# Reading a Binder Against Elongin-A, One Substitution Set at a Time

## The target and its site

The target is Elongin-A, a subunit of the Elongin complex, which helps RNA polymerase II elongate transcripts. The sequence used here may be only one domain of the protein. The binder is a 65-residue minibinder built mainly from three helices.

Target sequence: MMRRDQIRAHKRPTPTLVDLCVQKVIHNVRYLGNVGSFDQHMLEQILPHCTADQLMHVEKSTKGRDLSPVTDKLWKKFFEKQFGTNSTDEVIKRMKEKRVSFRWMQLFESLMGK

Starting binder sequence: MKISKEELKEAAKYIYLITVEGGYMSDDEFIKFIKEFAKTAKNQEEAIKKAEKLFEEVEKALEKR

Modelled complex:
Amino acid sequence: MMRRDQIRAHKRPTPTLVDLCVQKVIHNVRYLGNVGSFDQHMLEQILPHCTADQLMHVEKSTKGRDLSPVTDKLWKKFFEKQFGTNSTDEVIKRMKEKRVSFRWMQLFESLMGK
Amino acid sequence: MKISKEELKEAAKYIYLITVEGGYMSDDEFIKFIKEFAKTAKNQEEAIKKAEKLFEEVEKALEKR
């Protein structure tokens, strides 16, 4: 816990109602399913807190909306965590060289699901 | 401090996400909750207390599932 000499004071500003609600949703991300009707800024605050399994569940539960504008960068991070920086860099290099675009979720799912 | 209509609408979106989409309550129950919440939550402190109570109930109910 105390890895730095910075001591964070317990005197935080009183949260607003919205601040409280955001934190409670983050604490409970494991219960999220269909998020298709919610604003991108909400999803950007919440979905980074998902595990890969939780995020996959959200992706598969969400109908009528492409979440990749929010989630593709999260899947890239999950891919890098699972398969390493070298593999991630090779995928990026290949996409640039071939002028193709793959979504990181599909790559992650394909390699994990085998 | 008073709660703006805009802040209340924003908070309602987050509440909806965890309650309705989380399986705790129906759309009809949410509408009833939000109407009463808007009528009785006069300031930030009261609104936060009401929301904390709701989230505590949601967390307990979902944990049991």
């Amino acid at each position: 816990m105390m890895r730095r000499d910075q001591i964070r004071a317990h005197k935080r500003p009183t949260p607003t109602l919205v601040d409280l609600c955001v934190q409670k949703v983050i604490h409970n991300v494991r219960y999220l399913g269909n998020v298709g009707s919610f604003d991108q800024h909400m999803l950007e605050q919440i979905l980074p807190h998902c595990t890969a399994d939780q995020l996959m569940h959200v992706e598969k539960s969400t109908k009528g909306r492409d979440l990749s504008p929010v989630t593709d960068k999260l899947w890239k991070k999950f891919f890098e965590k699972q398969f390493g920086t070298n593999s991630t860099d090779e995928v990026i290099k290949r996409m640039k060289e071939k002028r193709v675009s793959f979504r990181w979720m599909q790559l992650f799912e394909s390699l994990m699901g085998k | 401090m008073k709660i703006s209509k805009e802040e209340l609408k924003e908070a309602a979106k987050y509440i909806y996400l965890i309650t309705v989409e989380g399986g705790y309550m129906s759309d009809d129950e949410f509408i009833k909750f939000i109407k009463e919440f808007a009528k009785t939550a006069k300031n930030q402190e009261e609104a936060i207390k009401k929301a904390e109570k709701l989230f505590e109930e949601v967390e307990k109910a979902l944990e049991k599932r």

Every structure and outcome below comes from computation; none has been tested at the bench, so whether any design really binds is unknown.

The site is a largely greasy surface on the target. One helix offers L17, V18, L20, C21, V22, K24, V25 and N28, and a second offers H41, M42, Q45 and I46. The loop between them adds L32, G33, V35, F38 and D39. Polar and charged groups (K24, N28, H41, Q45, D39) sit around the nonpolar ones.

In the starting model, binder helix 1 does most of the work. Its Y14 packs against target C21, V22, V25, M42 and I46 and hydrogen-bonds to Q45, while its L17 covers target L32, V35 and F38. Helix 3 adds I48, F55, E59 and L62 along the target's first helix. Each round below changes the running best, which at first is this starting design.

## Round 1: L17->F with A51->H

How does the variant carrying L17->F (helix 1) and A51->H (helix 3) stack up against the running best on predicted binding?

Result: Far behind it. The starting design stays the running best. Binder L17 packs on target L32, V35 and F38; F17 keeps L32 and F38, gains V25 and loses V35. H51 touches target L17, L20, C21 and K24, where A51 makes only slight contact. Nearby, binder F55 loses C21 and E52 loses L20, though E59 gains a salt bridge with K24. The contacts do not explain so large a drop; the bulk of the two new rings may be poorly accommodated.

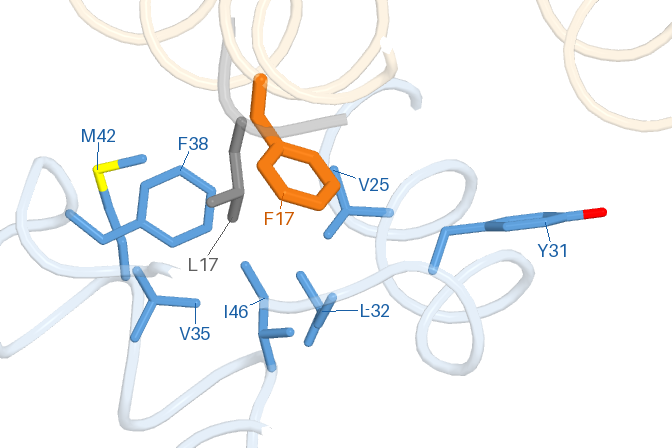
Close-up of L17->F, with the old side chain gray, the new one orange and target residues V25, Y31, L32, V35, F38, M42 and I46 blue. These views use one predicted model apiece and draw its polar contacts as dashes; the text counts only contacts that most of the models share.

## Round 2: Y14->D with F55->L

Do Y14->D (helix 1) and F55->L (helix 3) make this a weaker predicted binder of the target?

Result: Yes, much weaker. Neither substitution is kept. Y14 sits among target C21, V22, V25, M42 and I46 and hydrogen-bonds to Q45, while F55 packs on C21 and K24. The variant's model is too uncertain for its new contacts to be read. A likely reason is that D14 puts a negative charge where the target is mostly nonpolar, but F55->L changes at the same time and could share the blame.

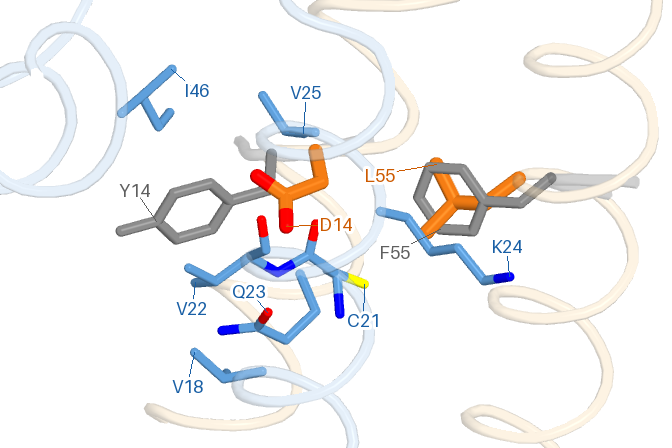
Close-up of Y14->D and F55->L, the variant laid onto the earlier design's pose, with target V18, C21, V22, Q23, K24, V25 and I46.

## Round 3: L17->M with E36->D

Indicate whether L17->M (helix 1) and E36->D (helix 2) together raise, lower or preserve predicted binding to the target.

Result: They raise it, by a plain margin. Both are carried forward. M17 keeps target L32 and F38, gives up V35, and adds V25, M42 and I46, so it now touches both target helices as well as the loop. Position 36 has no steady target contact before or after. The longer, flexible methionine probably explains the gain, though the pair is never split.

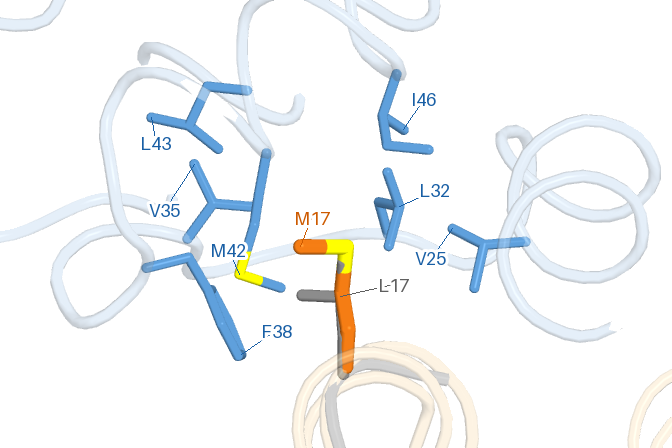
Close-up of L17->M, with target V25, L32, V35, F38, M42, L43 and I46.

## Round 4: E21->T with F55->Q

Predict the direction in which E21->T (helix 1) and F55->Q (helix 3) shift affinity for the target.

Result: Downward; predicted affinity drops sharply. The running best keeps E21 and F55. There, E21 packs on target F38, and F55 covers C21 and K24. No trustworthy placement emerges for the variant, so its contacts cannot be compared. Exchanging an aromatic ring for a polar amide at position 55 plausibly costs nonpolar contact, but the round cannot separate that from the change at 21.

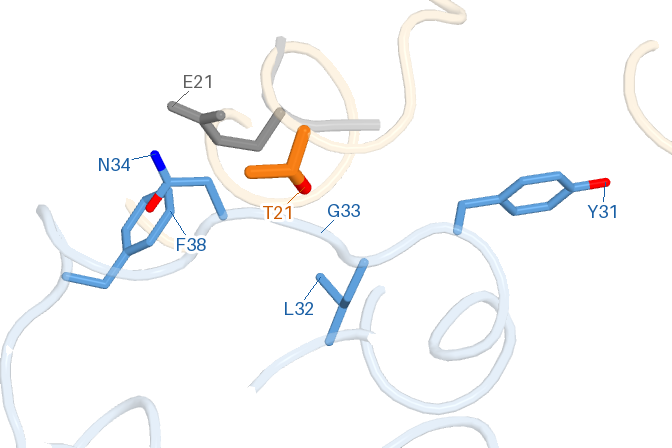
Close-up of E21->T, with target Y31, L32, G33, N34 and F38.

## Round 5: Y14->L with I18->S

How does the variant with Y14->L and I18->S, both on helix 1, stack up against the running best on predicted binding?

Result: Behind it, plainly. Y14 and I18 stay. L14 still packs on target C21, V22, V25 and M42 and picks up F38, but it loses I46 and the hydrogen bond to Q45. S18 only grazes V25 and no longer reaches N28. Binder K13 gains contacts with F38 and the S37 backbone, which evidently do not compensate. The likely cost is lost nonpolar surface at 18 and a lost polar partner at 14.

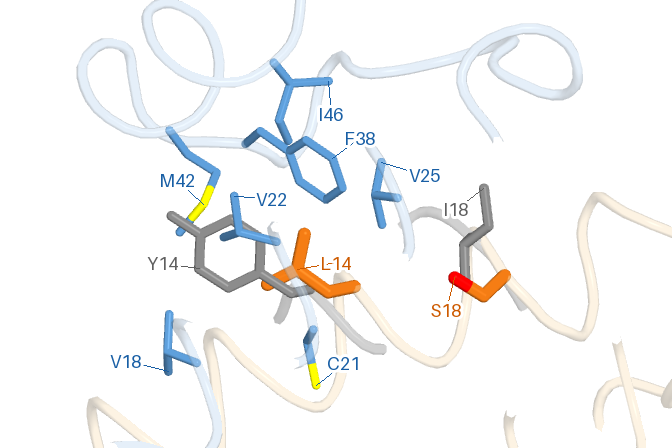
Close-up of Y14->L and I18->S, with target V18, C21, V22, V25, F38, M42 and I46.

## Round 6: I18->L with E52->Q and L62->F

Do I18->L (helix 1), E52->Q and L62->F (both helix 3) make this a weaker predicted binder of the target?

Result: No, a plainly stronger one. All three join the running best. L18 packs on target K24 and N28, where I18 packs on V25 and N28. Q52 keeps its contact with L20, and F62 keeps Y31. Around them, binder F55 adds L20, and E59 trades its packing on N28 for a salt bridge with K24. That added charge pairing may help, but no single substitution can claim the gain.

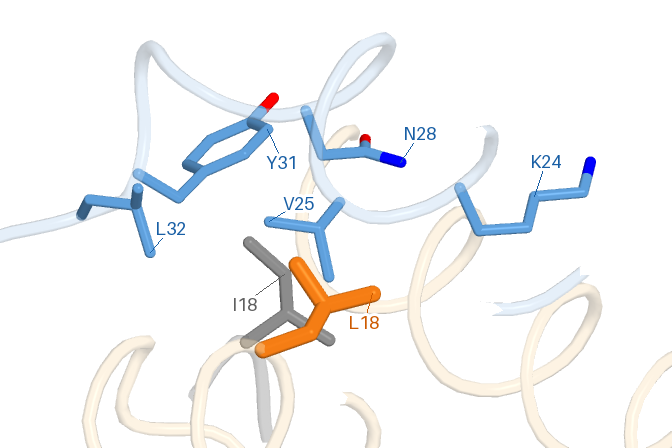
Close-up of I18->L, with target K24, V25, N28, Y31 and L32.

## Round 7: I15->L with F37->K

Indicate whether I15->L (helix 1) and F37->K (helix 2) raise, lower or preserve predicted binding to the target.

Result: They lower it, by a large margin. I15 and F37 remain. I15 packs on target C21, and F37 packs on target L17. The variant's modelled pose is not reliable enough to show what replaces them. K37 brings a positive charge to a leucine, which makes it the likelier culprit, while I15->L is a milder change whose own effect stays unknown.

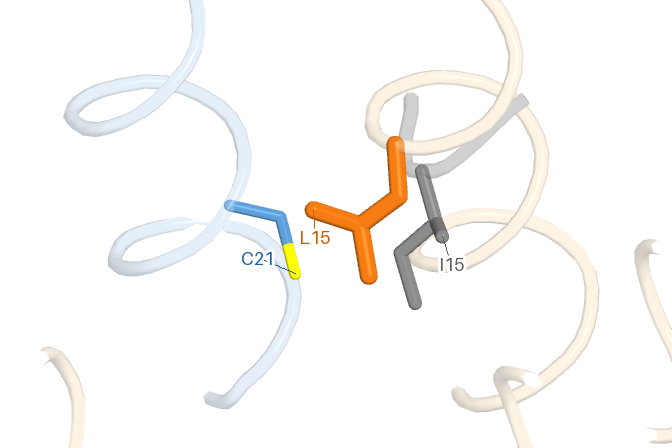
Close-up of I15->L, with target C21.

## Round 8: F55->W with F62->W and E63->D

Predict the direction in which F55->W, F62->W and E63->D, all on helix 3, shift affinity for the target.

Result: Downward; predicted affinity drops sharply. The running best keeps F55, F62 and E63. W55 holds target C21 and K24 but loses L20. W62 keeps Y31 and gains N28, and position 63 makes only slight contact with Y31 either way. Binder Q52 also loses L20, and I48 loses T16. The larger tryptophan rings may disturb how helix 3 sits, although the modest contact losses do not fully explain the fall.

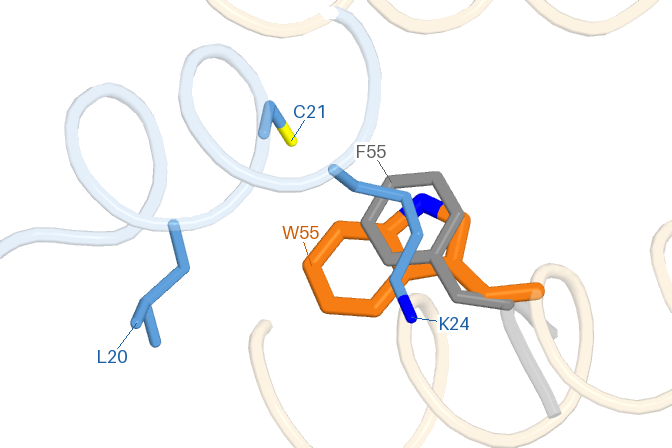
Close-up of F55->W, with target L20, C21 and K24.

## Round 9: I3->Y with M17->L and G22->F

How does the variant with I3->Y (in the loop before helix 1), M17->L and G22->F (both helix 1) stack up against the running best on predicted binding?

Result: Behind it, plainly. None of the three is adopted. Y3 nearly loses the target L17 contact that I3 makes. Binder L17 keeps target V25, L32 and F38 but gives up M42 and I46. F22 gains Y31 and L32, and binder E7 gains hydrogen bonds to T16 and the V18 backbone, yet the variant still trails. The shorter reach of leucine at 17 is a reasonable suspect, not an isolated one.

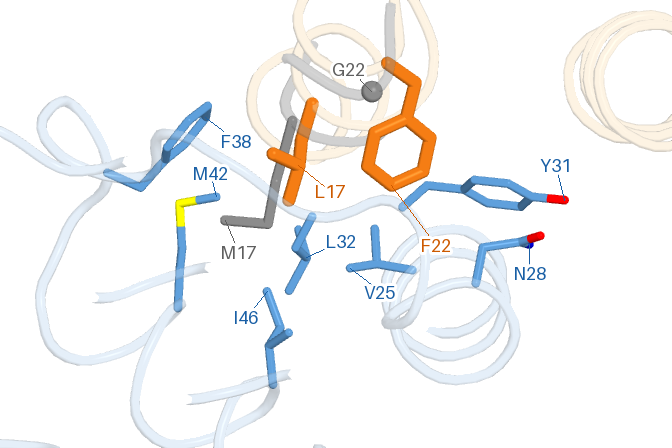
Close-up of M17->L and G22->F, with target V25, N28, Y31, L32, F38, M42 and I46.

## Round 10: E7->D with E57->K

Do E7->D (helix 1) and E57->K (helix 3) make this a weaker predicted binder of the target?

Result: No, predicted binding is about unchanged. The running best stays as it is, with E7 and E57. D7 packs on target V18 just as E7 does, and position 57 has no steady target contact with either residue. The result fits the chemistry: aspartate keeps the negative charge at 7, and the charge reversal at 57 happens away from the interface.

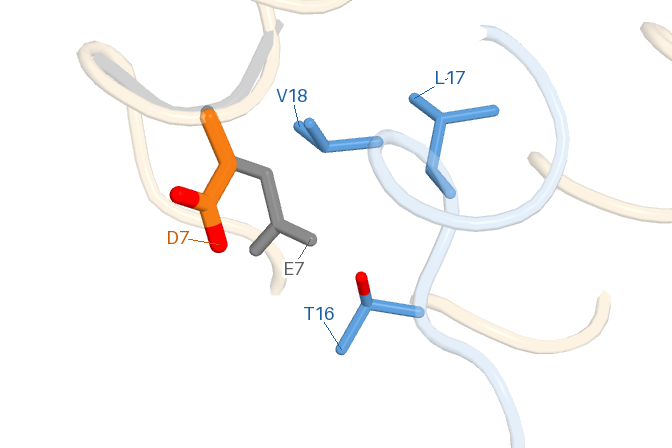
Close-up of E7->D, with target T16, L17 and V18.

## Round 11: Y16->M with E21->A

Indicate whether Y16->M and E21->A, both on helix 1, raise, lower or preserve predicted binding to the target.

Result: They raise it, plainly. Both are carried forward. M16 and A21 each keep the contact with target F38 that Y16 and E21 make. A21 also gains a backbone-to-backbone hydrogen bond with G33. Elsewhere, binder E7 adds target L17, while A11 and Y14 each add V18; L18 loses K24 and I48 loses T16. Removing a charge beside the F38 ring may contribute, but the two substitutions are not separated.

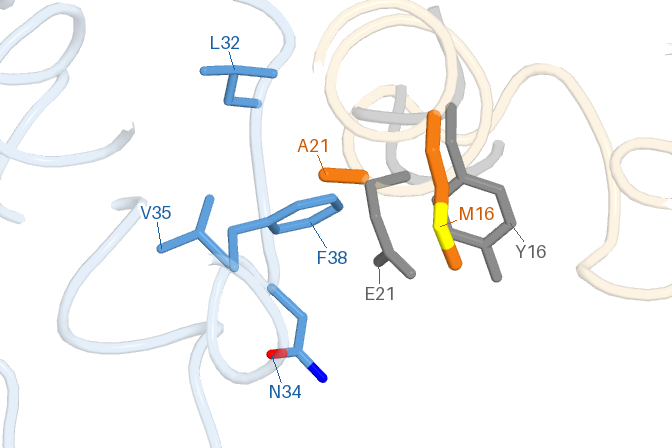
Close-up of E21->A and Y16->M, with target L32, N34, V35 and F38.

## Round 12: I15->N with A21->M

Predict the direction in which I15->N and A21->M, both on helix 1, shift affinity for the target.

Result: Downward; predicted affinity drops sharply. I15 and A21 stay. I15 packs on target C21, while A21 packs on F38 and shares a backbone hydrogen bond with G33. The variant yields no dependable model of the interface. N15 swaps a nonpolar side chain for a polar one, and M21 adds bulk at a close backbone contact; either could be responsible.

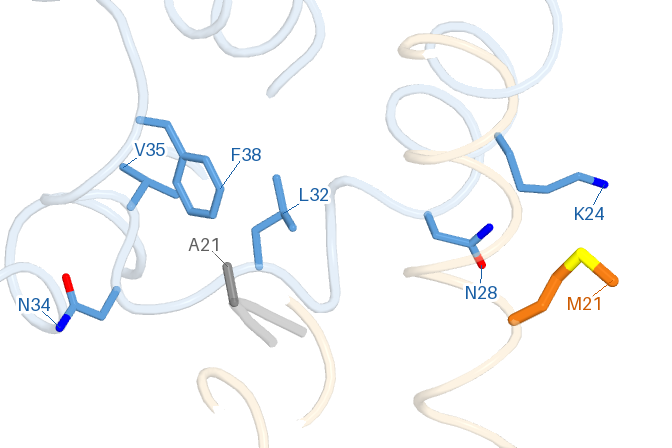
Close-up of A21->M, the variant laid onto the earlier design's pose, with target K24, N28, L32, N34, V35 and F38.

## Round 13: E10->L with E59->V

How does the variant with E10->L (helix 1) and E59->V (helix 3) stack up against the running best on predicted binding?

Result: Behind it, plainly. Both glutamates are retained. L10 still packs on target V18 but loses the hydrogen bond to H41. V59 barely meets N28, giving up E59's salt bridge with K24 and hydrogen bond to N28. Binder I3 and E7 also lose their packing on target L17. The simplest inference is that nonpolar side chains cannot replace these polar pairings.

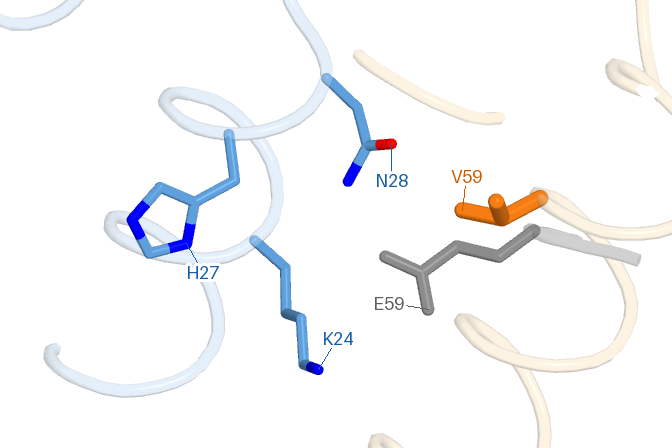
Close-up of E59->V, with target K24, H27 and N28.

## Round 14: M17->R with L18->W and R65->Y

Do M17->R, L18->W (both helix 1) and R65->Y (at the C-terminal end) make this a weaker predicted binder of the target?

Result: Yes, much weaker. M17, L18 and R65 stay. M17 packs on target V25, L32, F38, M42 and I46, L18 packs on V25 and N28, and R65 scarcely meets Y31. The variant's interface cannot be modelled with confidence. A positive charge at 17, facing mostly nonpolar side chains, is the likeliest problem, though the bulky W18 may add to it.

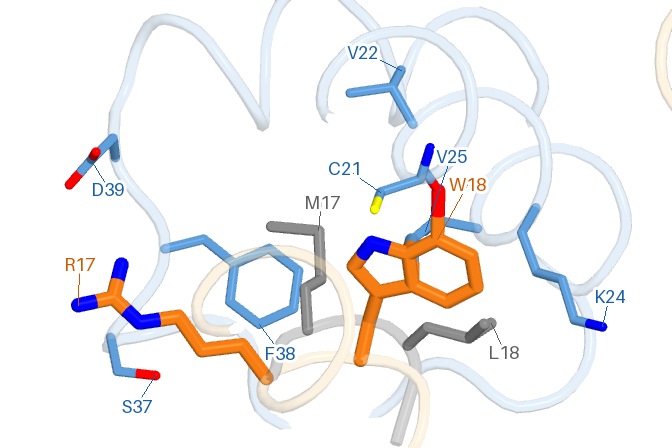
Close-up of M17->R and L18->W, with target C21, V22, K24, V25, S37, F38 and D39.

## Round 15: A11->L with L18->P

Indicate whether A11->L and L18->P, both on helix 1, raise, lower or preserve predicted binding to the target.

Result: They lower it, by a large margin. A11 and L18 remain. The small A11 packs on target L17 and V18, and L18 packs on V25 and N28. What the variant touches instead is unclear, because its pose is uncertain. Proline tends to break a helix, so P18 probably harms the very element that carries most of the interface; the effect of L11 alone is not known.

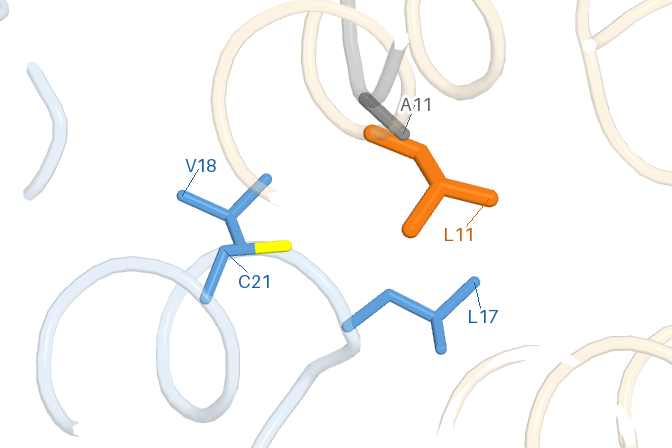
Close-up of A11->L, with target L17, V18 and C21.

## Round 16: Y14->P with M17->A

Predict the direction in which Y14->P and M17->A, both on helix 1, shift affinity for the target.

Result: Downward; predicted affinity drops sharply. Y14 and M17 stay. P14 touches target C21, M42 and F38 but loses V18, V22, V25, I46 and the hydrogen bond to Q45. A17 reaches only F38. Binder E10 loses its bond to H41 and ends up near D39, a like charge. Lost side-chain surface at both positions is a sufficient explanation, with no way to apportion it.

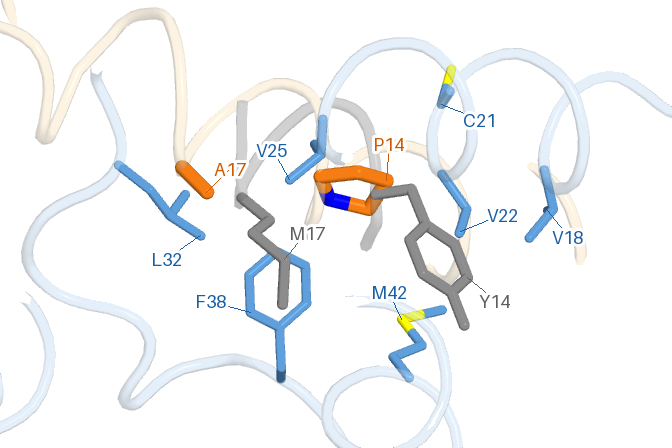
Close-up of Y14->P and M17->A, with target V18, C21, V22, V25, L32, F38 and M42.

## Round 17: E10->Y with M17->V and F62->R

How does the variant with E10->Y, M17->V (both helix 1) and F62->R (helix 3) stack up against the running best on predicted binding?

Result: Far behind it. None of the three is kept. Y10 hydrogen-bonds to target D39 but loses V18 and H41. V17 holds only F38, missing V25, L32, M42 and I46. R62 still packs on Y31 but loses N28. The short valine at 17 probably matters, since it gives up most of methionine's contacts, but the other two changes may contribute.

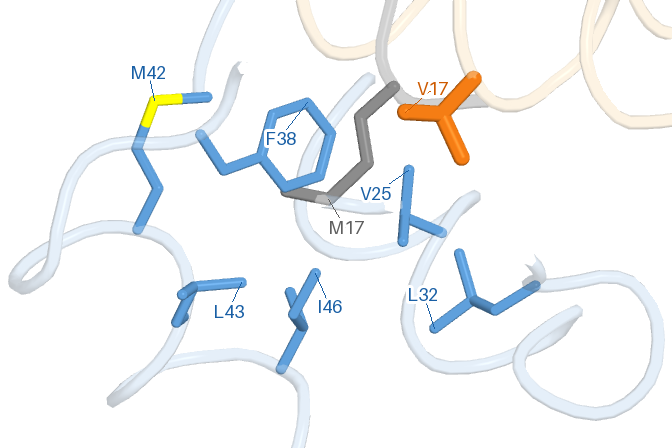
Close-up of M17->V, with target V25, L32, F38, M42, L43 and I46.

## The design that stands at the end

The overall best is the running best set in round 11. It differs from the start by L17->M, E36->D, I18->L, E52->Q, L62->F, Y16->M and E21->A, and it is predicted to bind far better than the starting design.

Final binder sequence: MKISKEELKEAAKYIMMLTVAGGYMSDDEFIKFIKDFAKTAKNQEEAIKKAQKLFEEVEKAFEKR

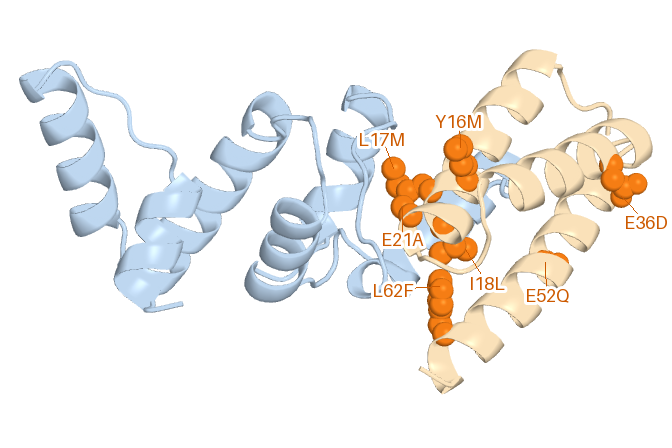
The whole final complex, target pale blue and binder pale orange, with side chains that differ from the start shown as orange spheres.

## What this target wants from a binder

The predictions favor a helix 1 that lays nonpolar side chains across the target's two helices and the loop between them. Position 17 is central: methionine, which spans V25, L32, F38, M42 and I46, is favored. Every variant with phenylalanine, leucine, arginine, alanine or valine there falls behind, though always alongside other changes. Position 14 favors tyrosine, which pairs a broad nonpolar contact with a hydrogen bond to Q45; leucine, aspartate and proline all appear in losing sets.

Position 18 favors leucine, and serine, tryptophan and proline there all accompany losses. Position 15 is best left as isoleucine against C21. Positions 11 and 21 seem to suit small alanines close to the target, and methionine at 16 serves well against F38.

On helix 3, phenylalanine is favored at 55 and 62; larger, polar or charged replacements come only in losing sets. Charge belongs at the edges: E10 near H41, E59 near K24 and N28, and K13 near D39, the last never varied here. Position 7 tolerates either acid.

What to avoid, on these predictions, is charge facing the nonpolar center, proline within helix 1, and extra bulk where the fit is already close. Because most substitutions are modelled in company, these are leanings to test one at a time, not settled rules.